# Designing a nanobody against an SCP domain-containing protein

The target is an SCP domain-containing protein from Plakobranchidae.

Target sequence: MNVFAETSLTLLATLTPVTRAAITALTESDRQFLLQKHNTYRANENAVTMPDLTWSASLASEAQAWADNCNFAHQTGQSWGENIAARTSGLSTNQNAMSLMVDQWTSESQYNTDGSFSCCSSSDYSCCHLTQVVWAATTEVGCGLAMCSTLTTSSGSMSDAAYLVCYYNPRGNSPTPTCTWDWSPYQVASK

Starting nanobody, numbered sequentially rather than by an antibody scheme: EVQLVESGGGLVQPGGSLRLSCAASGFLLRRFNMSWVRQAPGKGLEWVSYISYIGDSTNYADSVKGRFTISRDNSKNTLYLQMNSLRAEDTASYYCARVRFFTGEPDVWGQGTLVTVSS

The predicted pose of the binder on its target:
């Protein structure tokens, strides 16, 4: 399991009075925003087929429960795909924070230089957040968003971090029986 | 070999408009998020605008919001900044920059193009 985000977090704090974070429970508008954000990236791909995702309330409920634990780690033992991200800046609204966090995942396009997605494989995880977003066989997404006063990470913790967890079904980033690099997000070669 | 080359700067009166271009070579622009950054004479760097690699997400500094528009034409490997309603405080060298994401540190910079807003 190889989907994660880090390094891209905060680096510049201002000395001035800060605008307080306004991260709240997801509204229906926020859910539609996340869904549309995924589907816009999916529509941009040159796959023969790339269906729009639909929202899954059950995946969202599971993702919210995981986000609320404020543990920046992949949940183990699940059959669905997972993307996680955290930020300490850009938290003025749910949609601003979520847009930036999805962009953290899709920014991995910079590693897909030849369009083959070989940057996500059993030996290279550089673009595996992106490949899950654009995984053609995935049909559903559900996400949760938490504001964590302390978000535990493998290397320590982040203070006052927004934590986005998205679950995907069927899971991406898994081998097919016939593909040597196995984790191509397209069902057939791109055109 | 990777290069960004800005153009379109010049002298303009307050209230005027300019369109900056940034030509990318040595890499495919459609794979990268991009930003514009400026530096006023004697001042530090100021982030101006950001655009995602597919163009669906844009962000602007408060000082330029509503007046500047970032855009890209990936088929021409070119980034743009349309600057309207220019003010004296917009006087700066403008740089396009290749970034991972909105707040990420640029890994490739252009040489800049000077915009002077003066009566």
């Amino acid at each position: 399991m190889n989907v994660f985000a880090e390094t891209s977090l905060t680096l510049l704090a201002t000395l001035t009075p800060v605008t307080r974070a306004a991260i709240t429970a997801l509204t229906e508008s926020d859910r539609q925003f996340l869904l549309q954000k995924h589907n816009t990236y999916r529509a941009n791909e040159n796959a023969v087929t790339m269906p729009d995702l639909t929202w899954s309330a059950s995946l969202a409920s599971e993702a919210q429960a995981w986000a609320d634990n404020c543990n920046f780690a992949h949940q183990t033992g699940q059959s669905w795909g997972e993307n996680i991200a955290a930020r300490t800046s850009g938290l003025s609204t749910n949609q601003n924070a979520m847009s930036l966090m999805v962009d953290q995942w899709t920014s991995e396009s910079q590693y897909n230089t030849d369009g083959s997605f070989s940057c996500c494989s059993s030996s290279d995880y550089s673009c595996c957040h992106l490949t899950q977003v654009v995984w053609a066989a995935t049909t559903e997404v559900g996400c949760g968003l938490a504001m964590c006063s302390t978000l535990t990470t493998s290397s320590g913790s982040m203070s006052d971090a927004a934590y986005l967890v998205c679950y995907y079904n069927p899971r991406g980033n898994s081998p097919t029986p016939t593909c040597t690099w196995d984790w191509s997000p397209y069902q057939v070669a791109s055109k | 070999e990777v290069q960004l080359v800005e153009s379109g700067g010049g002298l303009v009166q307050p209230g005027g408009s300019l369109r900056l271009s940034c030509a990318a070579s040595g890499f495919l622009l459609r794979r990268f998020n991009m930003s514009w950054v400026r530096q006023a004479p004697g001042k530090g760097l100021e982030w101006v605008s950001y655009i995602s690699y597919i163009g669906d997400s844009t962000n602007y500094a408060d000082s330029v919001k509503g007046r500047f528009t970032i855009s890209r034409d990936n088929s021409k490997n070119t980034l743009y900044l349309q600057m309207n309603s220019l003010r004296a405080e917009d006087t700066a060298s403008y740089y396009c920059a290749r970034v991972r994401f909105f707040t990420g540190e640029p890994d490739v910079w252009g040489q800049g193009t000077l915009v002077t807003v003066s009566s």

All structures and binding outcomes here are computed predictions, not measurements.

1. Bearing the Arg100Asn substitution, the binder is predicted to bind the target less strongly than the starting design. Arg100, in the CDR3 loop, lies against the target's Gln110, whereas the mutant cannot be placed on the target with confidence. Asparagine is shorter and uncharged, so it may fail to reach that neighbour. The starting sequence remains the working design, the best so far, on which each mutant is built and against which it is judged.

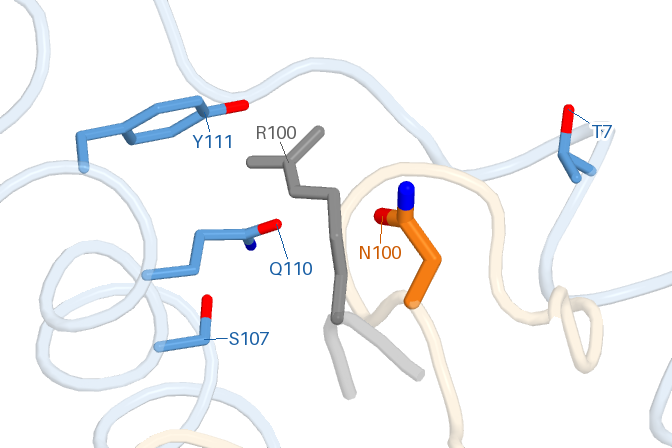
Arg100Asn near the target's Ser107, Gln110 and Tyr111, with the old side chain in gray, the new one in orange and target residues in blue. Throughout, dashed lines are the polar contacts of just the one model drawn; only those that persist from model to model count as bonds in the text.

2. Ser52Thr probably impairs binding. Ser52, in CDR2, only grazes the target's Tyr41 and Asp103, and with threonine no reliable complex emerges. Such light contacts do not explain the loss, although the extra methyl group might crowd the site or disturb the loop. Serine stays.

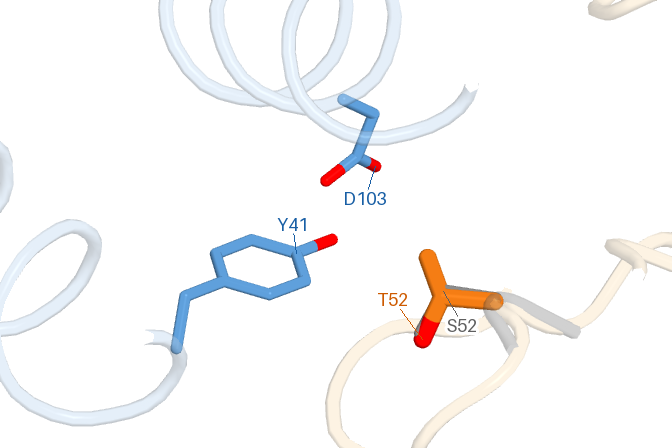
Ser52Thr beside the target's Tyr41 and Asp103.

3. Asp56Met weakens predicted affinity for the target. Asp56, in CDR2, forms a salt bridge with the target's Lys37 and rests on Thr40, but also sits near the like-charged Asp103. Methionine removes both the attraction and the repulsion, and the mutant's position on the target becomes uncertain. In this design the aspartate seems to give more than it costs, and it is kept.

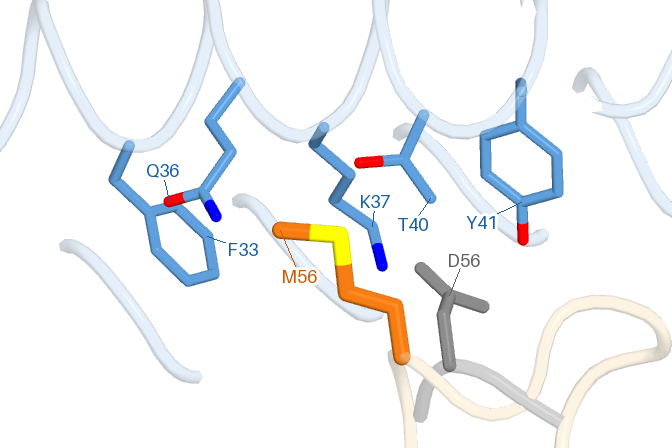
Asp56Met with the target's Lys37, Thr40 and Tyr41.

4. With Tyr53Phe, the binder is expected to bind less strongly. The ring of Tyr53, in CDR2, packs against the target's Tyr41, Thr106 and Ser109. Phenylalanine lacks only the hydroxyl, yet yields no dependable binding pose. This suggests that the hydroxyl matters, though the contacts at this stage do not show why. The working design is unchanged.

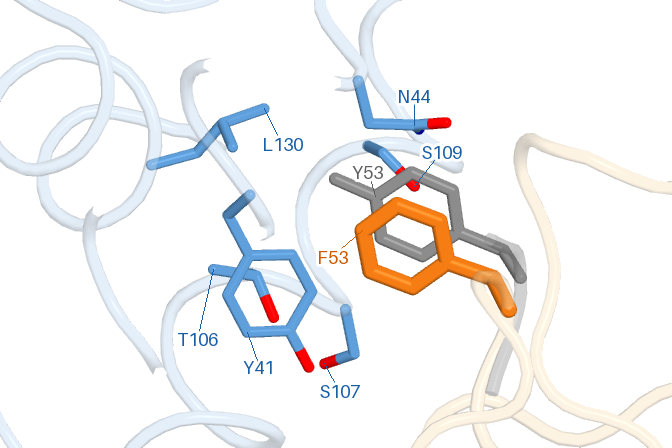
Tyr53Phe among the target's Tyr41, Thr106 and Ser109.

5. Phe102Tyr probably makes little difference to binding. Either ring at this CDR3 position rests on the target's Leu100, so the added hydroxyl appears to be tolerated without being useful. Elsewhere, the binder's Ser57 gains a hydrogen bond to the target's Lys37, with no clear benefit. Phenylalanine is retained.

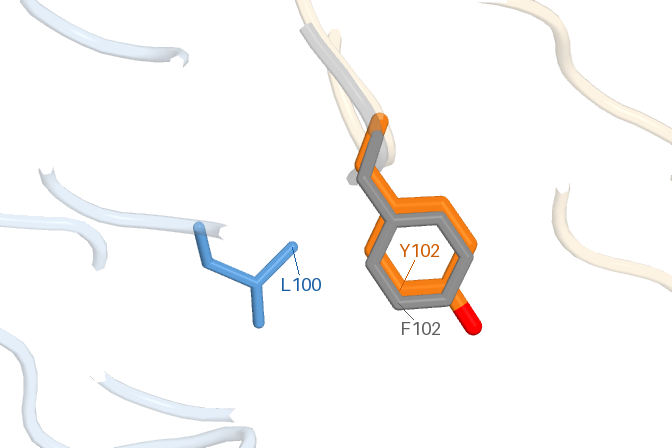
Phe102Tyr next to the target's Leu100.

6. Asn33Phe improves predicted affinity for the target. Asn33, in CDR1, hardly reaches the target's Ser107, while the phenylalanine ring packs against both Asp103 and Ser107. These lie one turn apart on a helix, and the ring plausibly covers surface that the smaller amide left open. The binder also shifts. Its Tyr50 now packs on the target's Leu100, and its Ser57 and Asn59 gain hydrogen bonds to Lys37 and Asn96, respectively. The binder's Asp56 gives up its salt bridge but escapes the nearby charge of Asp103, and Arg100 leaves Gln110. The gain may therefore reflect the new seating as well as the ring itself. This mutant becomes the working design.

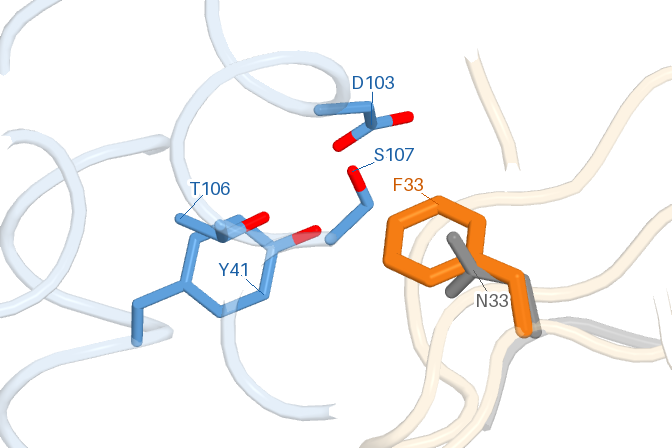
Asn33Phe with the target's Asp103, Thr106 and Ser107.

7. Carrying Ser57Lys, the binder is predicted to bind much less strongly. Ser57, in CDR2, hydrogen-bonds to the target's Lys37, Ser99 and Asp103, and the mutant has no trustworthy pose. Lysine might look like a good partner for Asp103, but it is probably too long for a site that suits serine, and it would bring a positive charge close to Lys37. The substitution is dropped.

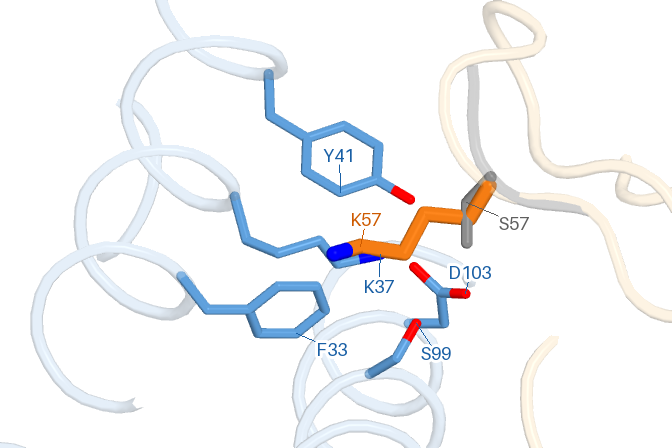
Ser57Lys laid onto the working design's pose, with the target's Lys37, Ser99 and Asp103.

8. Tyr50Phe probably impairs binding severely. Tyr50, in CDR2, does two jobs: its ring packs on the target's Leu100, and it hydrogen-bonds to Asp103. Phenylalanine keeps the ring but has no hydroxyl to offer the carboxylate, and the model no longer settles on a convincing complex. The likely lesson is that an acidic group covered by a binder still needs polar partners. Tyrosine stays.

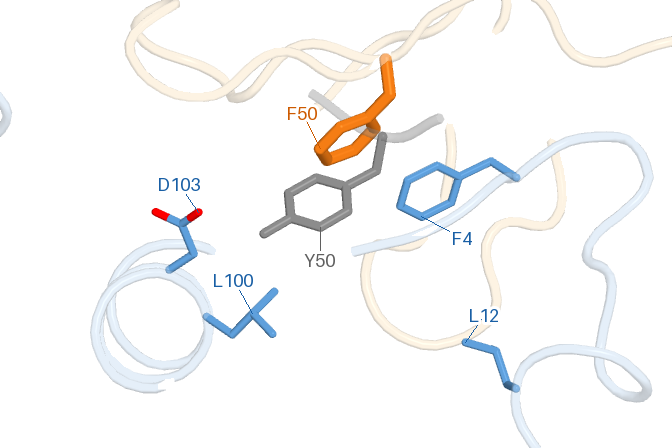
Tyr50Phe near the target's Leu100 and Asp103.

9. Tyr53Ser lowers the computed affinity. Where the tyrosine ring packs on the target's Tyr41, Thr106 and Ser109, serine only brushes Tyr41 and Ser109. The binder moves, its Asn59 loses the bond to Asn96, and its Asp56 returns to both the salt bridge with Lys37 and the unfavorable approach to Asp103. Together with Tyr53Phe, this suggests that neither a hydroxyl nor a ring is sufficient alone. The working design stands.

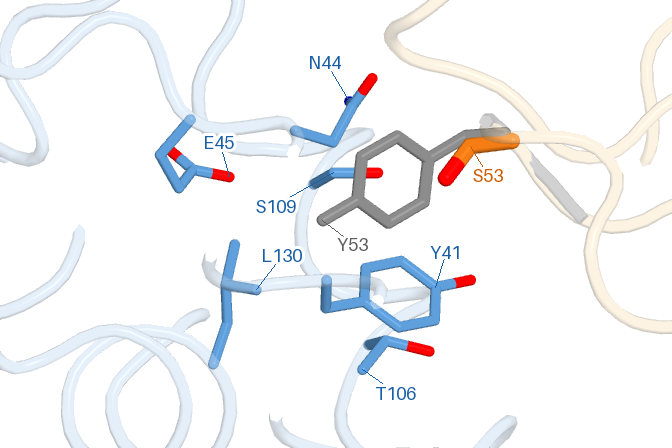
Tyr53Ser with the target's Tyr41, Thr106 and Ser109.

10. Bearing Arg31Tyr, the binder is predicted to bind far more strongly. Residue 31, in CDR1, makes backbone hydrogen bonds with the target's Ser109 and Gln110, and these survive the substitution. Arginine also hydrogen-bonds to the backbone of Asn112, whereas tyrosine packs against Asn112 and Thr113, in the loop that follows the helix. The binder's neighbouring rings gain contacts too, Phe32 with Thr113 and Phe33 with Thr106. A flat, fairly rigid ring apparently suits this loop better than a flexible charged chain does. The mutant becomes the working design, which now carries Asn33Phe and Arg31Tyr.

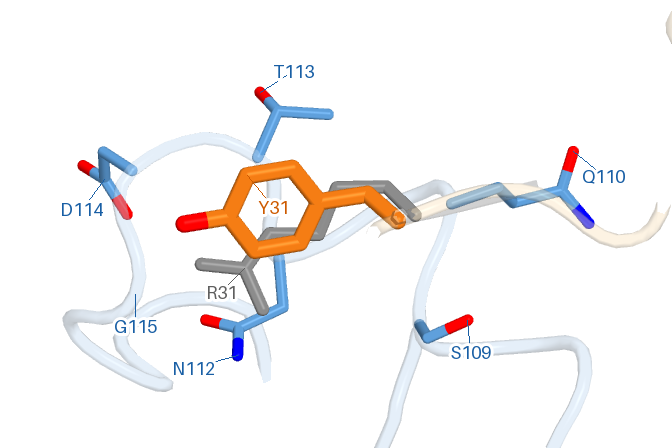
Arg31Tyr beside the target's Ser109, Gln110, Asn112 and Thr113.

11. Tyr53Ile probably impairs binding greatly. In the current working design, Tyr53 hydrogen-bonds to the target's Glu45 as well as packing on Tyr41, Thr106 and Ser109. Isoleucine cannot make that bond and barely meets the other three residues. The pose changes, and although the binder's Tyr31 gains packing on Ser109, Phe33 leaves Thr106 and Tyr50 loses its bond to Asp103. The binder's Asp56 moves off Thr40, back toward both Lys37 and Asp103. A branched hydrocarbon seems a poor stand-in for a long ring with a polar tip, and tyrosine is kept.

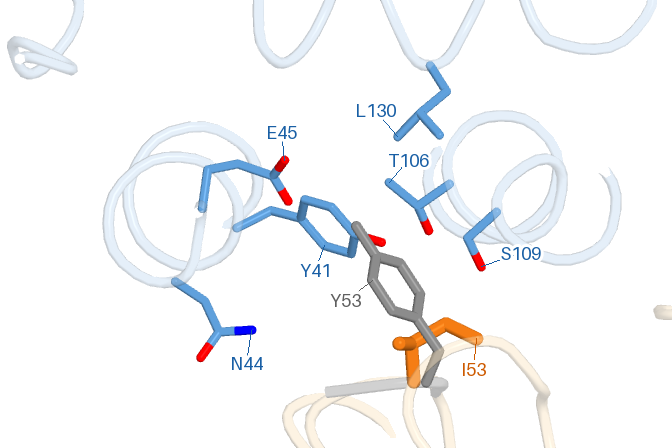
Tyr53Ile among the target's Tyr41, Glu45, Thr106 and Ser109.

12. Ser57Thr sharply weakens predicted affinity. Serine here bonds to the target's Lys37 and Asp103, but threonine holds only Lys37. The binder also loses the packing of Phe33 on Thr106 and the bond from Asn59 to Asn96, and a restored salt bridge between Asp56 and Lys37 does not compensate. As with lysine, size is the likely problem: even one methyl group may keep the hydroxyl from reaching both partners. Serine remains.

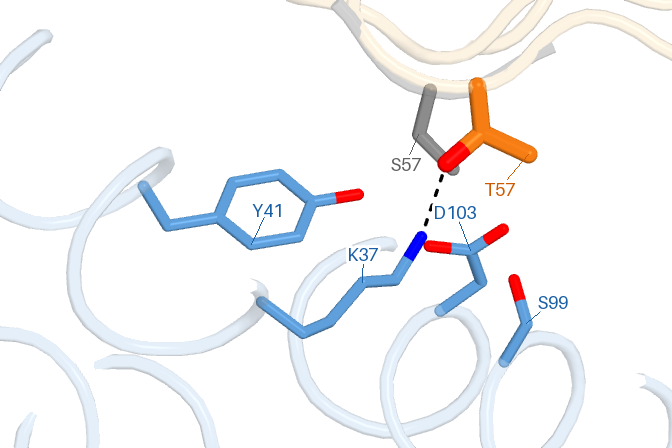
Ser57Thr with the target's Lys37, Ser99 and Asp103.

13. With Tyr31Gln, the binder is expected to bind much less strongly. Glutamine preserves the backbone bonds to the target's Ser109 and Gln110 and still packs on Thr113. However, it trades packing on Asn112 for a hydrogen bond to that residue's backbone, like the one arginine made. The binder shifts, with Phe32 losing Thr113 and Asn59 losing Asn96. That extra hydrogen bond appears to be worth less than the ring's fit, and the substitution is not adopted.

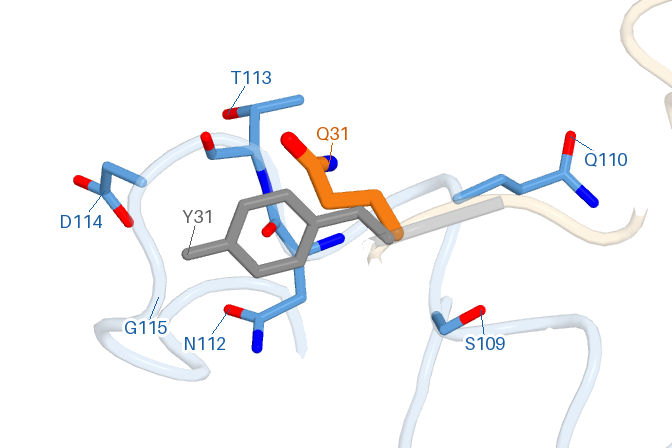
Tyr31Gln near the target's Ser109, Gln110, Asn112 and Thr113.

14. Phe101Thr probably leaves binding about the same. Phe101, in CDR3, packs on the target's Gln104 and Ser107, while threonine makes only a glancing contact with Gln110. Losing a whole ring at so little cost suggests that this packing contributes little: a contact visible in a model need not be an important one. With nothing gained, the working design keeps phenylalanine.

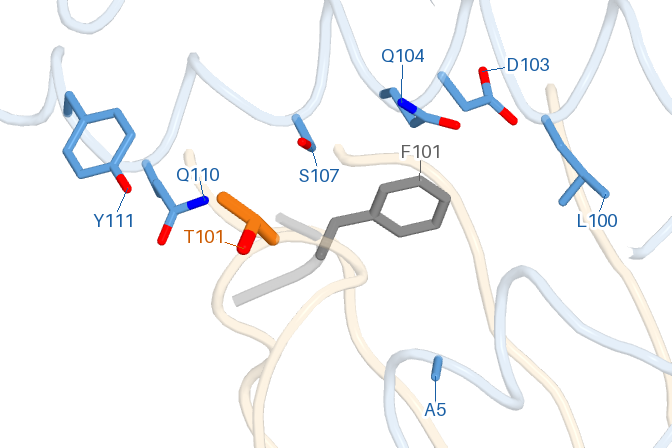
Phe101Thr with the target's Gln104, Ser107 and Gln110.

15. Tyr53Trp greatly reduces the computed affinity. Tryptophan still packs on the target's Tyr41, Thr106 and Ser109, but hydrogen-bonds to the backbone of Thr106 instead of to Glu45. The binder is displaced, so that its Asp56 pairs with Lys37 and both packs on and bonds to Tyr41, while Phe33 loses Thr106 and Asn59 loses Asn96. The wider ring seems to fit only at the expense of contacts elsewhere. Tyr53 stays.

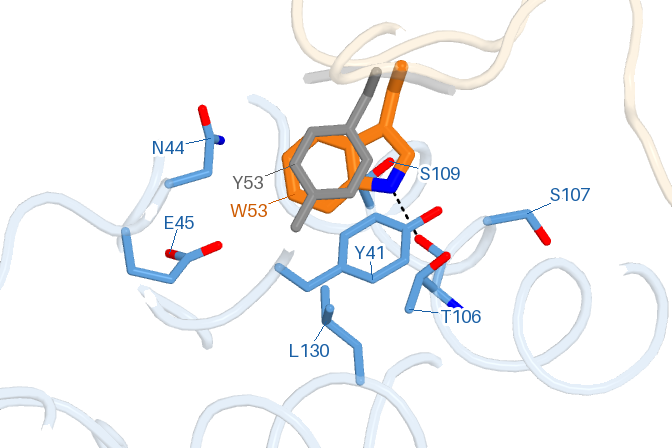
Tyr53Trp among the target's Tyr41, Glu45, Thr106 and Ser109.

16. Carrying Ile54Arg, the binder is predicted to bind far less strongly. Ile54, in CDR2, sits against the target's Thr40, Tyr41 and Asn44, along one face of a helix. With arginine, no credible pose is found. A compact nonpolar side chain can cover this uncharged patch, whereas a long, charged one probably fits badly and is costly to remove from water. Isoleucine is retained.

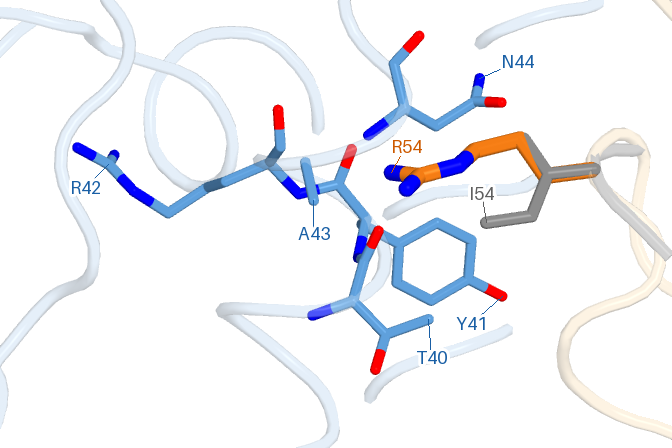
Ile54Arg laid onto the working design's pose, with the target's Thr40, Tyr41 and Asn44.

17. Tyr31Asn probably impairs binding. The backbone bonds to the target's Ser109 and Gln110 persist, but asparagine packs on neither Asn112 nor Thr113. The pose shifts and the binder's Phe32 again loses Thr113. The contacts do not explain why asparagine costs less than glutamine. Still, all four residues tried here share the backbone bonds, so tyrosine's advantage likely comes from its own packing and that of Phe32. Tyrosine stays.

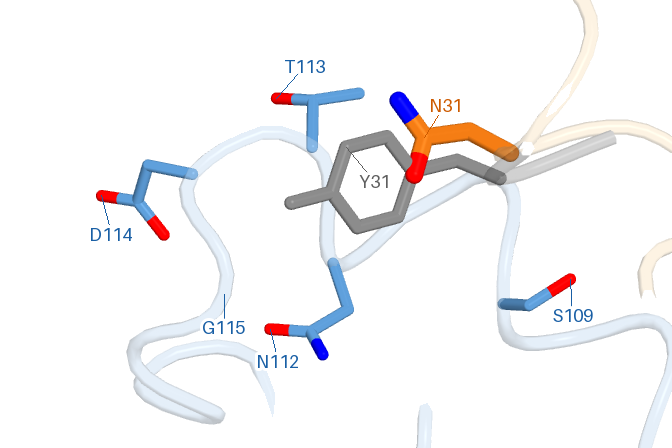
Tyr31Asn beside the target's Ser109, Asn112 and Thr113.

The best design overall is the tenth mutant, which combines Asn33Phe and Arg31Tyr. It is predicted to bind far more strongly than the starting nanobody, though confidence in its modelled interface is only moderate.

Final sequence: EVQLVESGGGLVQPGGSLRLSCAASGFLLRYFFMSWVRQAPGKGLEWVSYISYIGDSTNYADSVKGRFTISRDNSKNTLYLQMNSLRAEDTASYYCARVRFFTGEPDVWGQGTLVTVSS

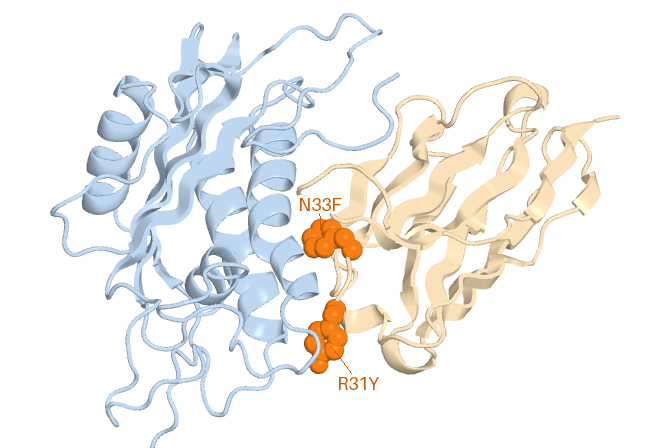
The whole final complex, with the target in pale blue, the binder in pale orange and the side chains that differ from the start as orange spheres.

Against this target, the predictions favor an interface carried mainly by CDR1 and CDR2. In CDR1 they favor aromatic rings: Tyr31 against the target's Asn112 and Thr113, backed by main-chain bonds to Ser109 and Gln110, and Phe33 across Asp103, Thr106 and Ser107. Between them, Phe32 covers Gln110 and Thr113, though it was never varied.

In CDR2 they favor tyrosine at position 50, to cover the target's Leu100 and bond to Asp103, and at position 53, to pack on Tyr41, Thr106 and Ser109 while reaching Glu45. They also favor compact, nonpolar Ile54 against the helix bearing Thr40 and Asn44, and small serines at 52 and 57, the latter linking Lys37 and Asp103. CDR3 looks more tolerant at positions 101 and 102. The binder's Asp56 and Arg100 are preferred to the single alternative tried for each, but only the starting design was tested.

The predictions argue against removing either CDR2 tyrosine's hydroxyl, reshaping the side chain at 53, enlarging the serines, placing arginine at 54, or exchanging the ring at 31 for a polar chain. Nor do they reward a salt bridge for its own sake: the one between the binder's Asp56 and the target's Lys37 is absent from the best design and reappears in several mutants predicted to bind less well.